# Fitting an antibody to an acidic surface

An acidic protein surface poses a chemical problem. Its carboxylates are well hydrated, and a binder that covers them must make up for the lost water while also fitting the nonpolar side chains between them. The target here, a DUF7716 domain-containing protein from Bacteroides (possibly one domain of it), presents such a surface to a ranked series of antibody Fv variants. All structures and binding changes come from computation, and none is an experimental observation.

Target sequence: MKEFGTIGDLINAYKAIPCDAYIYCSKSVIETENLENGKYLVIESEEEDGYVETEDGEVPKQAYDLGMSSLVDVETFKDILSFQYKLNPKTLYKDCIKAIEYYLSNDDFLDE

Starting Fv: VH: QVQLQESGPGLVKPSETLSLTCTVSGFVKSNGGRHWVRQAPGKGLEWLGVINKYGDAYYNTPFTSRLTISVDTSKNQFSLKLSSVTAADTAVYYCARGGPGGLLHWGQGTLVTVSS VL: EIVLTQSPDFQSVTPKEKVTITCRASQSVSKYLHWYQQKPDQSPKLLIKHASRLKSGIPSRFSGSGSGTDFTLTINSLEAEDAATYYCQQQRGRPWTFGQGTKLEIK

In silico complex, binder last:
Amino acid sequence: MKEFGTIGDLINAYKAIPCDAYIYCSKSVIETENLENGKYLVIESEEEDGYVETEDGEVPKQAYDLGMSSLVDVETFKDILSFQYKLNPKTLYKDCIKAIEYYLSNDDFLDE
Amino acid sequence: QVQLQESGPGLVKPSETLSLTCTVSGFVKSNGGRHWVRQAPGKGLEWLGVINKYGDAYYNTPFTSRLTISVDTSKNQFSLKLSSVTAADTAVYYCARGGPGGLLHWGQGTLVTVSS
Amino acid sequence: EIVLTQSPDFQSVTPKEKVTITCRASQSVSKYLHWYQQKPDQSPKLLIKHASRLKSGIPSRFSGSGSGTDFTLTINSLEAEDAATYYCQQQRGRPWTFGQGTKLEIK
């Protein structure tokens, strides 16, 4: 499993992180509705150590023990960013944030 | 733990408006979409539409002229209005909360019968 | 609109048998396909997300596979409590759509 100190670090690494993995975040990200207000944890599916059901969704024990909440799977995260970079190869950090927030709010990709 | 509960009249007359409210508890700050799904007796699931926390809605194509979904985040509620109903709109209506992995949390469902 | 077609519509099954249900999408949904179980007079219950990721608390006899247009739900050793209607649902794009359902009954 791998930790990322900011959403920017996660965005910058998005091509390199394994597809068969899930992204967890500090509870503060969910509570403040602000992607910049916490840390991120990526856990590959084969490394997950059982699930704990929480108010924020189900999390593996490793993420639960670190006080993390479920955010999104890696393949979806890669697609969110890939759609943006296909529209504009010089996509800005703020555009990546908006695309991630759009998906989390709408259960659908920003593709228009 | 997230809990959803549908409420509203179980009997609606033809040509009138079907109106339901879903009350959500547990995940007050959850970002996922707020969905409505229905199921006619003996039939399959039919997705009606979704609304985000900002009030932006998307309706399934057959319902775009009759369906309104609204949200009241201060009450942790979202609502459905379906106008000009007929017997074909008789169904169990479910509210649900979405996320990256589908519709994780569903209400119990409420039967709405359209009859004279 | 992305149409999901399940097969079979109905199957009468004997306990301990392996059951396979298929879902075919009219266009690629990548892995954004979920499976639900609905028992009589109950709300649908999420079983499998993203084609193959079993939701916590779901028995390991359930599994899912596929990507793109062709997906399979497998019950490896059917139990009586698995008698239900099963639905696939795509989350690749709006409008979201469900398959027509597959009803399993115990013989």
């Amino acid at each position: 499993m791998k930790e990322f100190g900011t959403i920017g670090d996660l965005i910058n690494a998005y091509k390199a992180i394994p597809c068969d993995a899930y992204i967890y975040c500090s509870k503060s990200v969910i509570e403040t509705e602000n992607l910049e207000n916490g840390k991120y944890l990526v856990i590959e599916s084969e490394e997950e150590d059982g699930y704990v059901e929480t108010e924020d969704g189900e999390v593996p024990k490793q993420a639960y023990d670190l006080g993390m909440s479920s955010l999104v799977d890696v393949e979806t995260f890669k697609d969110i960013l890939s759609f943006q970079y296909k529209l504009n190869p010089k996509t800005l950090y703020k555009d990546c944030i908006k695309a991630i927030e759009y998906y989390l709010s709408n259960d659908d990709f920003l593709d228009e | 733990q997230v809990q959803l509960q549908e409420s509203g009249p179980g009997l609606v007359k033809p040509s009138e408006t079907l109106s339901l409210t879903c009350t959500v508890s547990g995940f007050v700050k959850s970002n996922g979409g707020r969905h409505w799904v229905r199921q006619a007796p003996g039939k399959g699931l039919e997705w009606l539409g979704v609304i985000n926390k900002y009030g932006d809605a998307y309706y399934n194509t057959p319902f775009t002229s009759r369906l309104t979904i609204s949200v009241d985040t201060s009450k942790n509620q979202f609502s459905l209005k379906l106008s000009s109903v007929t017997a074909a709109d008789t169904a169990v209506y479910y509210c649900a909360r979405g996320g990256p992995g589908g519709l994780l949390h569903w209400g119990q469902g409420t039967l709405v019968t359209v009859s004279s | 609109e992305i149409v999901l077609t399940q097969s079979p519509d109905f199957q009468s099954v004997t306990p301990k048998e392996k059951v396979t249900i298929t879902c075919r999408a009219s266009q690629s949904v990548s892995k954004y396909l979920h499976w639900y179980q609905q028992k009589p007079d109950q709300s649908p219950k999420l079983l499998i997300k993203h084609a193959s990721r079993l939701k916590s608390g779901i028995p390991s006899r359930f599994s899912g596979s596929g990507s793109g247009t062709d997906f399979t739900l497998t019950i490896n050793s059917l139990e009586a409590e698995d008698a239900a209607t099963y639905y696939c649902q795509q989350q690749r794009g709006r409008p979201w759509t469900f398959g027509q359902g597959t009803k399993l009954e115990i013989k």

Binder residues carry H: for the heavy chain or L: for the light chain, and target residues have no prefix. Numbering is sequential along each chain and follows no antibody scheme. Each step is compared with the parent sequence, the best design up to that point.

## Step 1: L:R53L

Q: Predict the consequence of L:R53L for target engagement.

A: Probably far weaker engagement. In CDR-L2, L:R53 lies against Y22, forms a salt bridge with E48 and hydrogen-bonds to Y51. Leucine can supply neither polar interaction, a plausible cause, although the variant cannot be placed reliably on the target. Arginine stays.

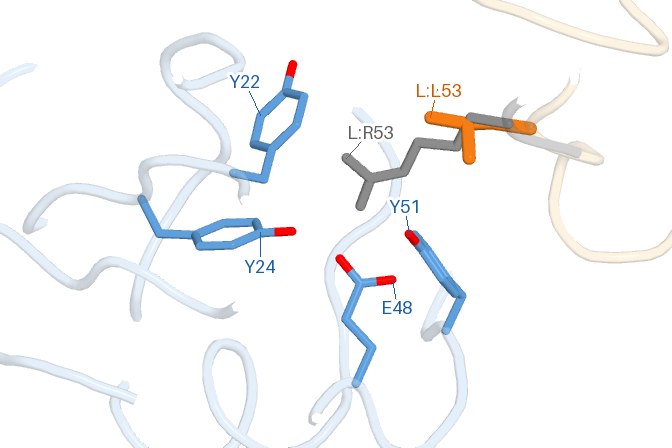
L:R53L beside Y22, Y24, E48 and Y51, with the old side chain gray, the new one orange and target residues blue. In every panel, a dashed line is a polar contact in that particular model; a bond that most other predictions lack is treated as absent in the text.

## Step 2: H:V28T and L:Q91R

Q: Do H:V28T and L:Q91R together weaken or strengthen binding to the target?

A: They are predicted to weaken it greatly. H:V28 in CDR-H1 has no stable contact, whereas L:Q91 in CDR-L3 hydrogen-bonds to the D107 backbone. Arginine may crowd that spot, but the modelled complex is uncertain and neither replacement is isolated. Both are dropped.

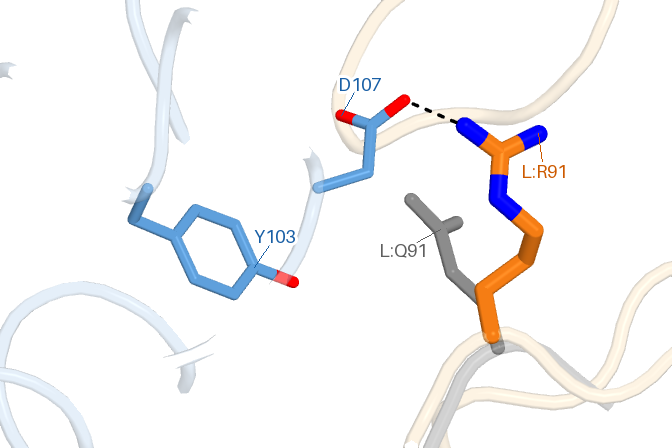
L:Q91R with target Y103 and D107.

## Step 3: L:R92V

Q: Any binding penalty from L:R92V?

A: Yes, a large predicted penalty. L:R92 in CDR-L3 rests against F83, while valine only grazes D108 and F109. Neighboring L:Q91 also loses its bond to the D107 backbone. Valine seems too short to reach F83, and the parent sequence stands.

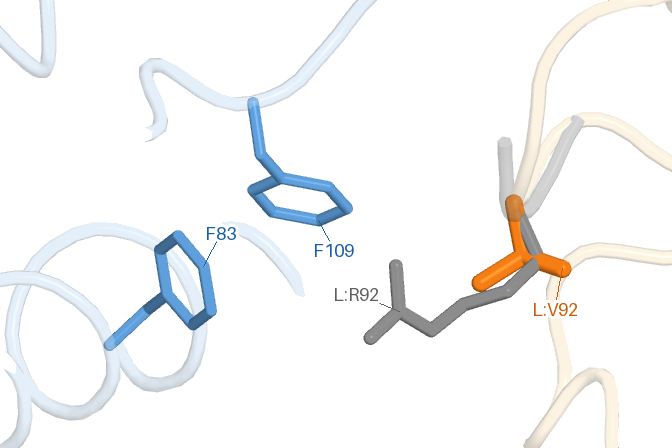
L:R92V with target F83 and F109.

## Step 4: L:K31R

Q: Predict the consequence of L:K31R for target engagement.

A: Probably stronger engagement. At this CDR-L1 position, arginine preserves lysine's salt bridges with D73 and E75 and its packing against E75. It adds a hydrogen bond to T76, though L:H50 loses one to D73. A flat, nitrogen-rich group may suit this acidic patch better than lysine's compact tip. L:K31R is carried forward.

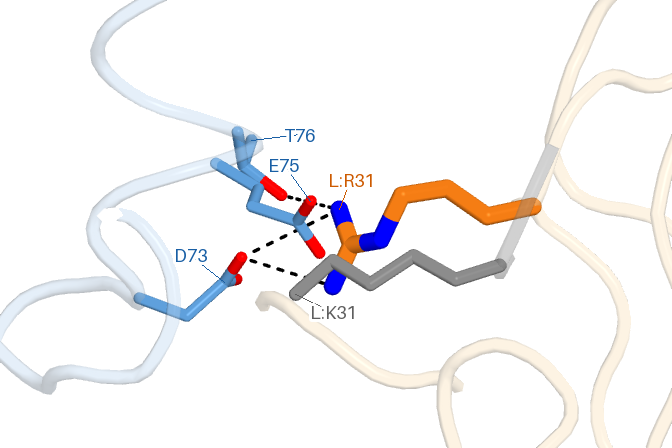
L:K31R with target D73, E75 and T76.

## Step 5: H:V28T and H:N31L

Q: Does pairing H:V28T with H:N31L weaken or strengthen binding?

A: It strengthens predicted binding. In CDR-H1, H:L31 keeps asparagine's contact with L104 and also reaches I30, while H:T28, like valine, has no stable partner. L:R53 gains a hydrogen bond to S45, and H:K29 loses its packing against I30. Leucine plausibly suits these nonpolar neighbors, but the credit belongs to the pair. Both enter the parent sequence.

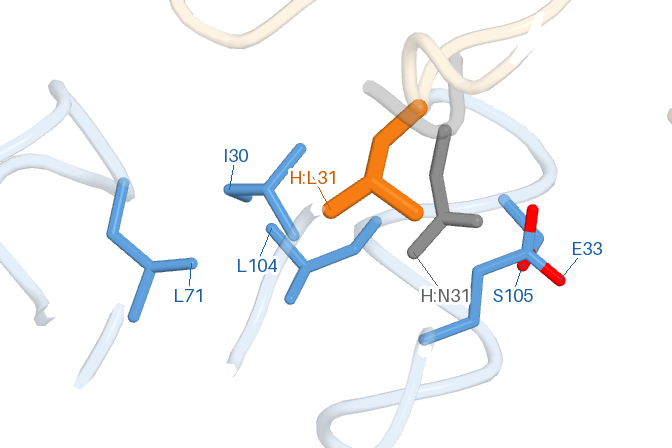
H:N31L with target I30, E33, L71, L104 and S105.

## Step 6: H:G33W and L:R53F

Q: Any binding penalty from H:G33W with L:R53F?

A: Yes, a severe one is predicted. H:G33 in CDR-H1 bonds to D107 through its backbone, an approach that may leave no room for tryptophan. Phenylalanine might still lie against Y22 but cannot reproduce the polar links of L:R53 to S45, E48 and Y51. No trustworthy complex emerges to separate these explanations, and neither replacement is kept.

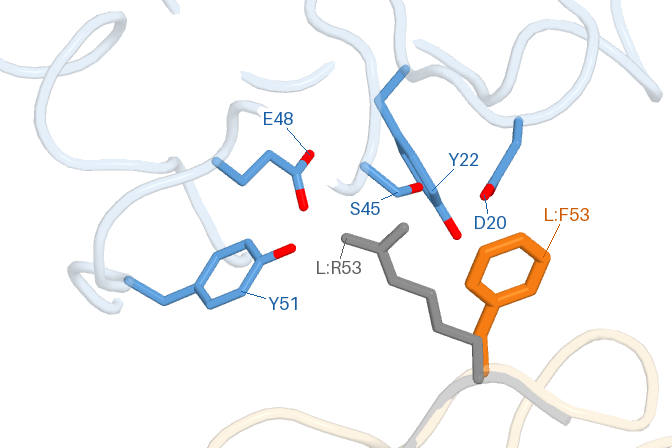
L:R53F, overlaid on the parent's pose, with target D20, Y22, S45, E48 and Y51.

## Step 7: H:K29R and H:G32T

Q: Predict the consequence of H:K29R plus H:G32T for target engagement.

A: Probably weaker engagement. In CDR-H1, H:K29 only brushes I30 and E33, whereas arginine packs against I30 and D56 and bonds to the S70 backbone. Threonine, however, gives up the backbone-to-backbone hydrogen bond between H:G32 and L104. Other hydrogen bonds come and go, but that backbone loss may outweigh the gains. The pair is dropped.

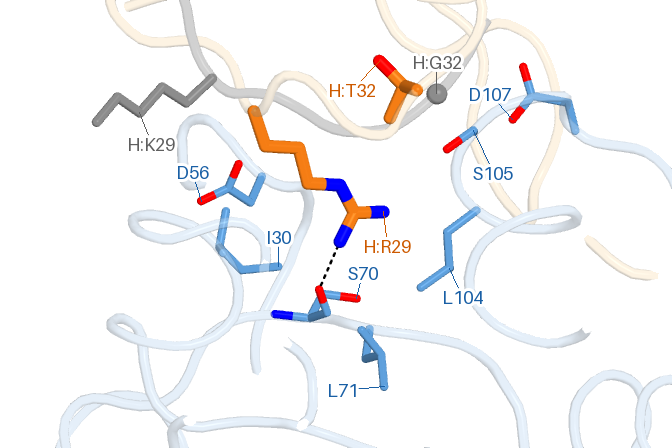
H:K29R and H:G32T with target I30, D56, S70, L104, S105 and D107.

## Step 8: H:Y54E

Q: Does H:Y54E weaken or strengthen binding to the target?

A: Neither; predicted binding is about steady. H:Y54 in CDR-H2 only skims S105, and glutamate finds no lasting partner, suggesting a peripheral position. L:R53 loses its bond to S45 at little apparent cost. Tyrosine stays.

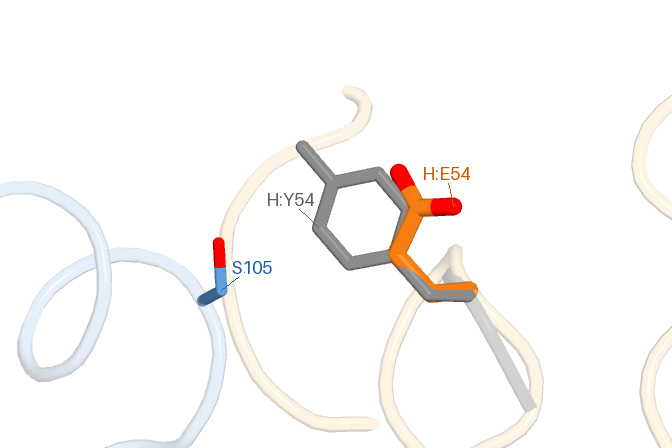
H:Y54E with target S105.

## Step 9: L:Q91Y

Q: Any binding penalty from L:Q91Y?

A: Yes, a penalty is expected. Glutamine's hydrogen bond to the D107 backbone gives way to a glancing contact with Y103. L:R31 also loses its links to D73 and T76, and new contacts with E33, D56 and E75 apparently do not compensate. The ring may be too bulky here, and glutamine remains.

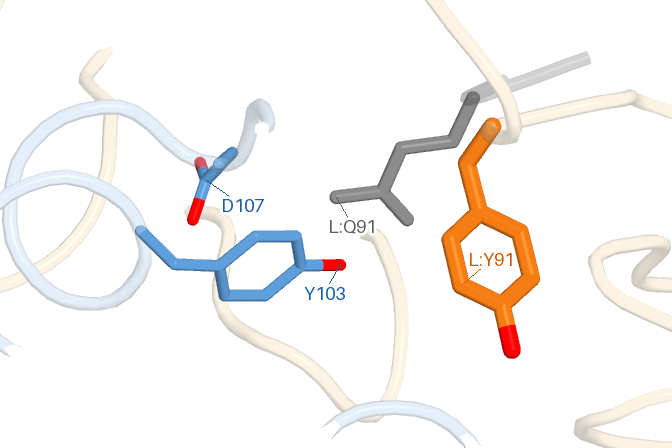
L:Q91Y with target Y103 and D107.

## Step 10: L:R31H

Q: Predict the consequence of L:R31H for target engagement.

A: Probably little or no change. Histidine packs against E75 and hydrogen-bonds to it, without arginine's salt bridges or its bond to T76. This suggests that a flat polar group against E75 matters more than those extra links. The parent sequence keeps arginine.

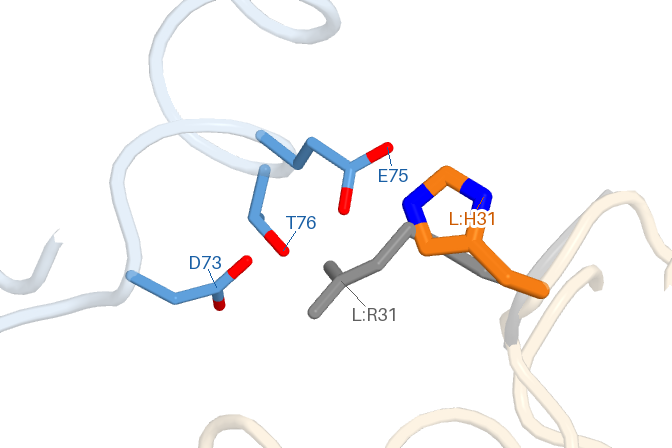
L:R31H with target D73, E75 and T76.

## Step 11: H:P100S and L:Q91R

Q: Do H:P100S and L:Q91R together weaken or strengthen binding?

A: They weaken modelled binding sharply. H:P100 in CDR-H3 sits against V72 and Y103; serine retains V72 and bonds to Y22 but loses Y103. L:R91 keeps the bond to the D107 backbone and adds packing and a salt bridge there. These contacts alone do not explain so large a drop. Losing proline's rigidity or burying arginine could contribute, and neither replacement is kept.

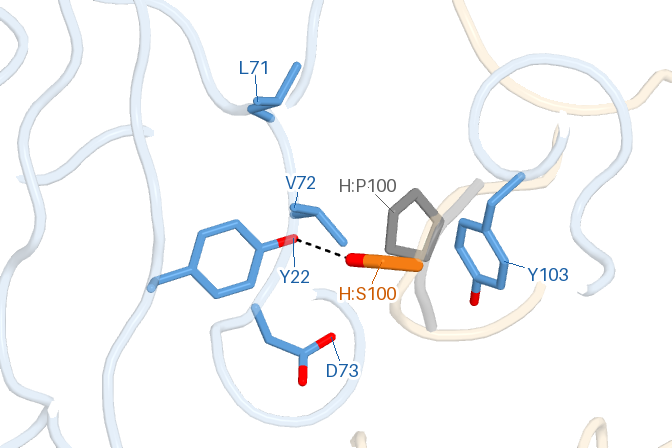
H:P100S with target Y22, L71, V72, D73 and Y103.

## Step 12: L:R31K and L:Y32N

Q: Any binding penalty from L:R31K with L:Y32N?

A: Yes, a heavy computed penalty. Lysine reverses step 4, while asparagine removes a CDR-L1 ring that packs against T76 and F109 and hydrogen-bonds to D79. The variant has no dependable placement. Since the starting design accommodates lysine, the missing ring is the likelier cause, though it is not tested alone. Both are discarded.

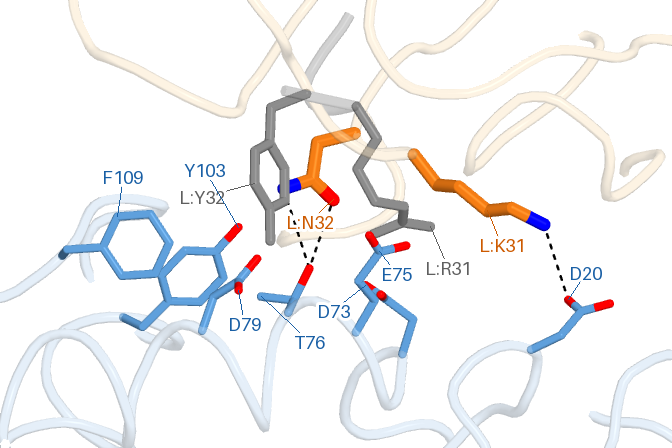
L:R31K and L:Y32N with target D73, E75, T76, D79 and F109.

## Step 13: H:G98K and L:W96D

Q: Predict the consequence of H:G98K plus L:W96D for target engagement.

A: Probably much weaker engagement. In CDR-H3, lysine presses against D107, which H:G98 only grazes. In CDR-L3, aspartate loses tryptophan's packing against that same residue. The binder shifts, and H:G32 loses its bond to L104. Crowding and charge repulsion near D107 are both plausible. The parent sequence stands.

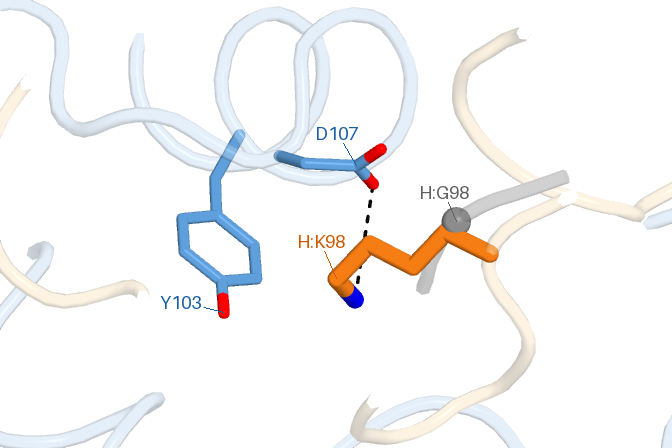
H:G98K with target Y103 and D107.

## Step 14: H:G98Y

Q: Does H:G98Y weaken or strengthen binding to the target?

A: It weakens predicted binding. Tyrosine adds packing against D107 and a hydrogen bond to Y103, but H:G99 loses its backbone bond to D107, and H:P100 comes away from V72 and Y103. The ring seems to gain its contacts by displacing more valuable ones in its own loop. Glycine stays.

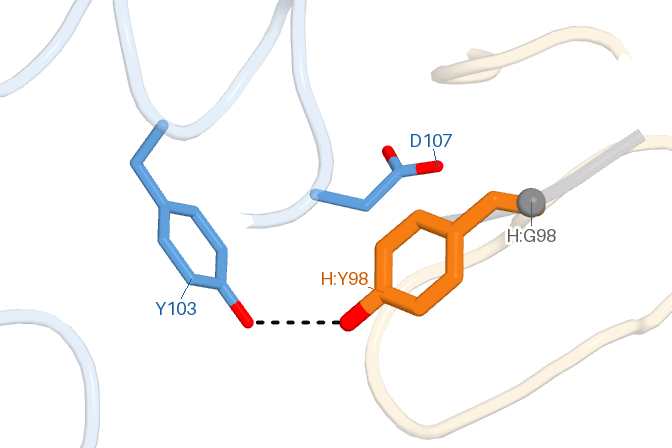
H:G98Y with target Y103 and D107.

## Step 15: H:F27Y and H:G32I

Q: Any binding penalty from H:F27Y with H:G32I?

A: Yes, a large one is expected. In the parent's CDR-H1, H:F27 lies against E55 and H:G32 pairs with the L104 backbone. The variant's contacts cannot be assigned with confidence. As in step 7, a branched side chain may obstruct the backbone's approach, although tyrosine's hydroxyl could also contribute. Neither is kept.

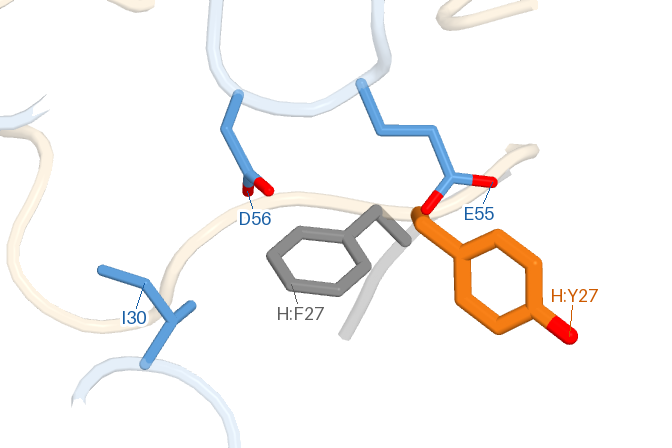
H:F27Y, overlaid on the parent's pose, with target I30, E55 and D56.

## Step 16: H:G101D and L:Y32H

Q: Predict the consequence of H:G101D plus L:Y32H for target engagement.

A: Probably stronger engagement. In CDR-H3, aspartate packs against Y22 and hydrogen-bonds to it, where glycine has no stable contact. L:H32 preserves tyrosine's contacts with T76, D79 and F109, adding packing against E75 and a bond to T76. L:H50 engages D73 as L:R31 releases D73 and T76. The gain may come from either the new Y22 partner or the smaller polar ring, and both are carried forward.

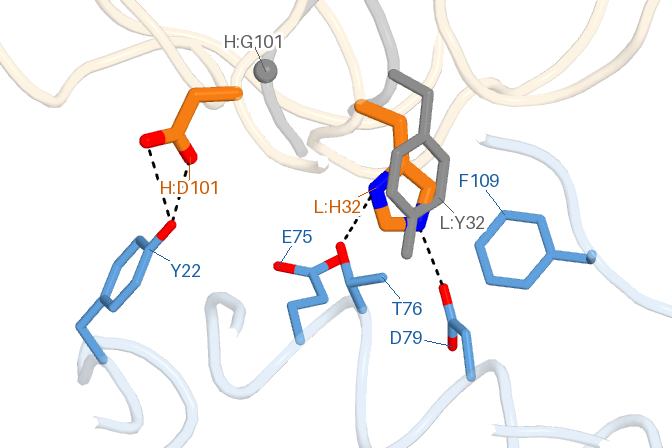
H:G101D and L:Y32H with target Y22, E75, T76, D79 and F109.

## Step 17: L:R92I

Q: Does L:R92I weaken or strengthen binding to the target?

A: Neither; computed binding holds roughly steady. Isoleucine rests against F83 as arginine does, and H:K29 gains packing against E55 and D56. Set beside valine in step 3, this suggests that reaching F83 matters more than positive charge. Arginine remains.

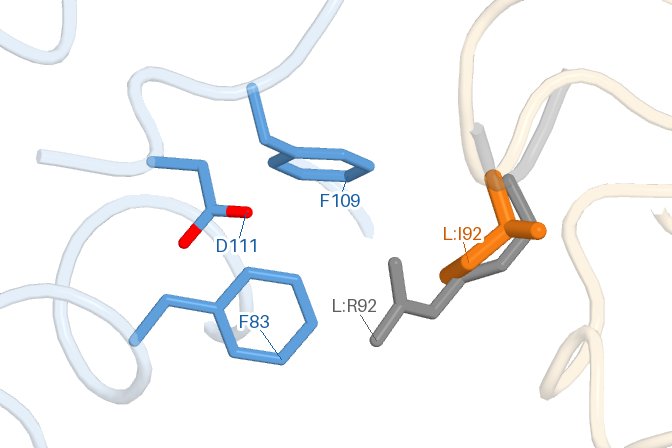
L:R92I with target F83, F109 and D111.

## Step 18: L:R94H

Q: Any binding penalty from L:R94H?

A: Essentially none is predicted, and no bonus either. L:R94 in CDR-L3 hydrogen-bonds to Y102 and meets D108 through packing and a salt bridge. Histidine keeps the packing and instead hydrogen-bonds to D108 and the N106 backbone, while L:W96 gains a bond to the D107 backbone. The exchange appears even, and the parent sequence is unchanged.

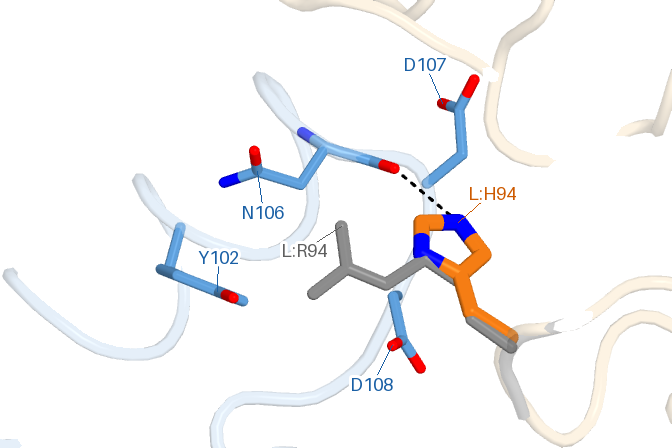
L:R94H with target Y102, N106, D107 and D108.

## What this target wants from a binder

The best design comes from step 16 and ranks far above the start in predicted binding. It carries H:V28T, H:N31L, H:G101D, L:K31R and L:Y32H.

Its sequence is: VH: QVQLQESGPGLVKPSETLSLTCTVSGFTKSLGGRHWVRQAPGKGLEWLGVINKYGDAYYNTPFTSRLTISVDTSKNQFSLKLSSVTAADTAVYYCARGGPDGLLHWGQGTLVTVSS VL: EIVLTQSPDFQSVTPKEKVTITCRASQSVSRHLHWYQQKPDQSPKLLIKHASRLKSGIPSRFSGSGSGTDFTLTINSLEAEDAATYYCQQQRGRPWTFGQGTKLEIK

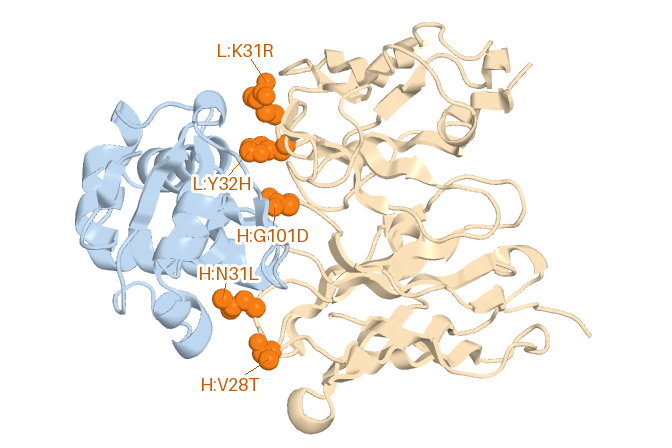
The whole final complex, with the target pale blue, the binder pale orange and side chains that differ from the start as orange spheres.

The predictions favor a close fit around the target's Y103 to D107 stretch. Glycines at H:G32, H:G33, H:G98 and H:G99 appear to let the backbone approach, with H:H35 bonding to D107, H:P100 and L:W96 supplying packing, and L:Q91 providing a modestly sized polar group.

Along the acidic patches, they favor flat hydrogen-bond donors: arginine or histidine at L:31 and L:94, a polar ring at L:32, and arginine at L:53 beside E48 and Y22. Position L:92 seems to need enough length to reach F83, charged or not. Leucine at H:31 against L104 and aspartate at H:101 against Y22 also fit, though each is supported only as part of a pair.

The predictions argue against adding bulk near D107, placing branched side chains at H:32, or making L:53 nonpolar. Extra contacts appear to offer little when they cost the backbone hydrogen bonds to L104 and D107.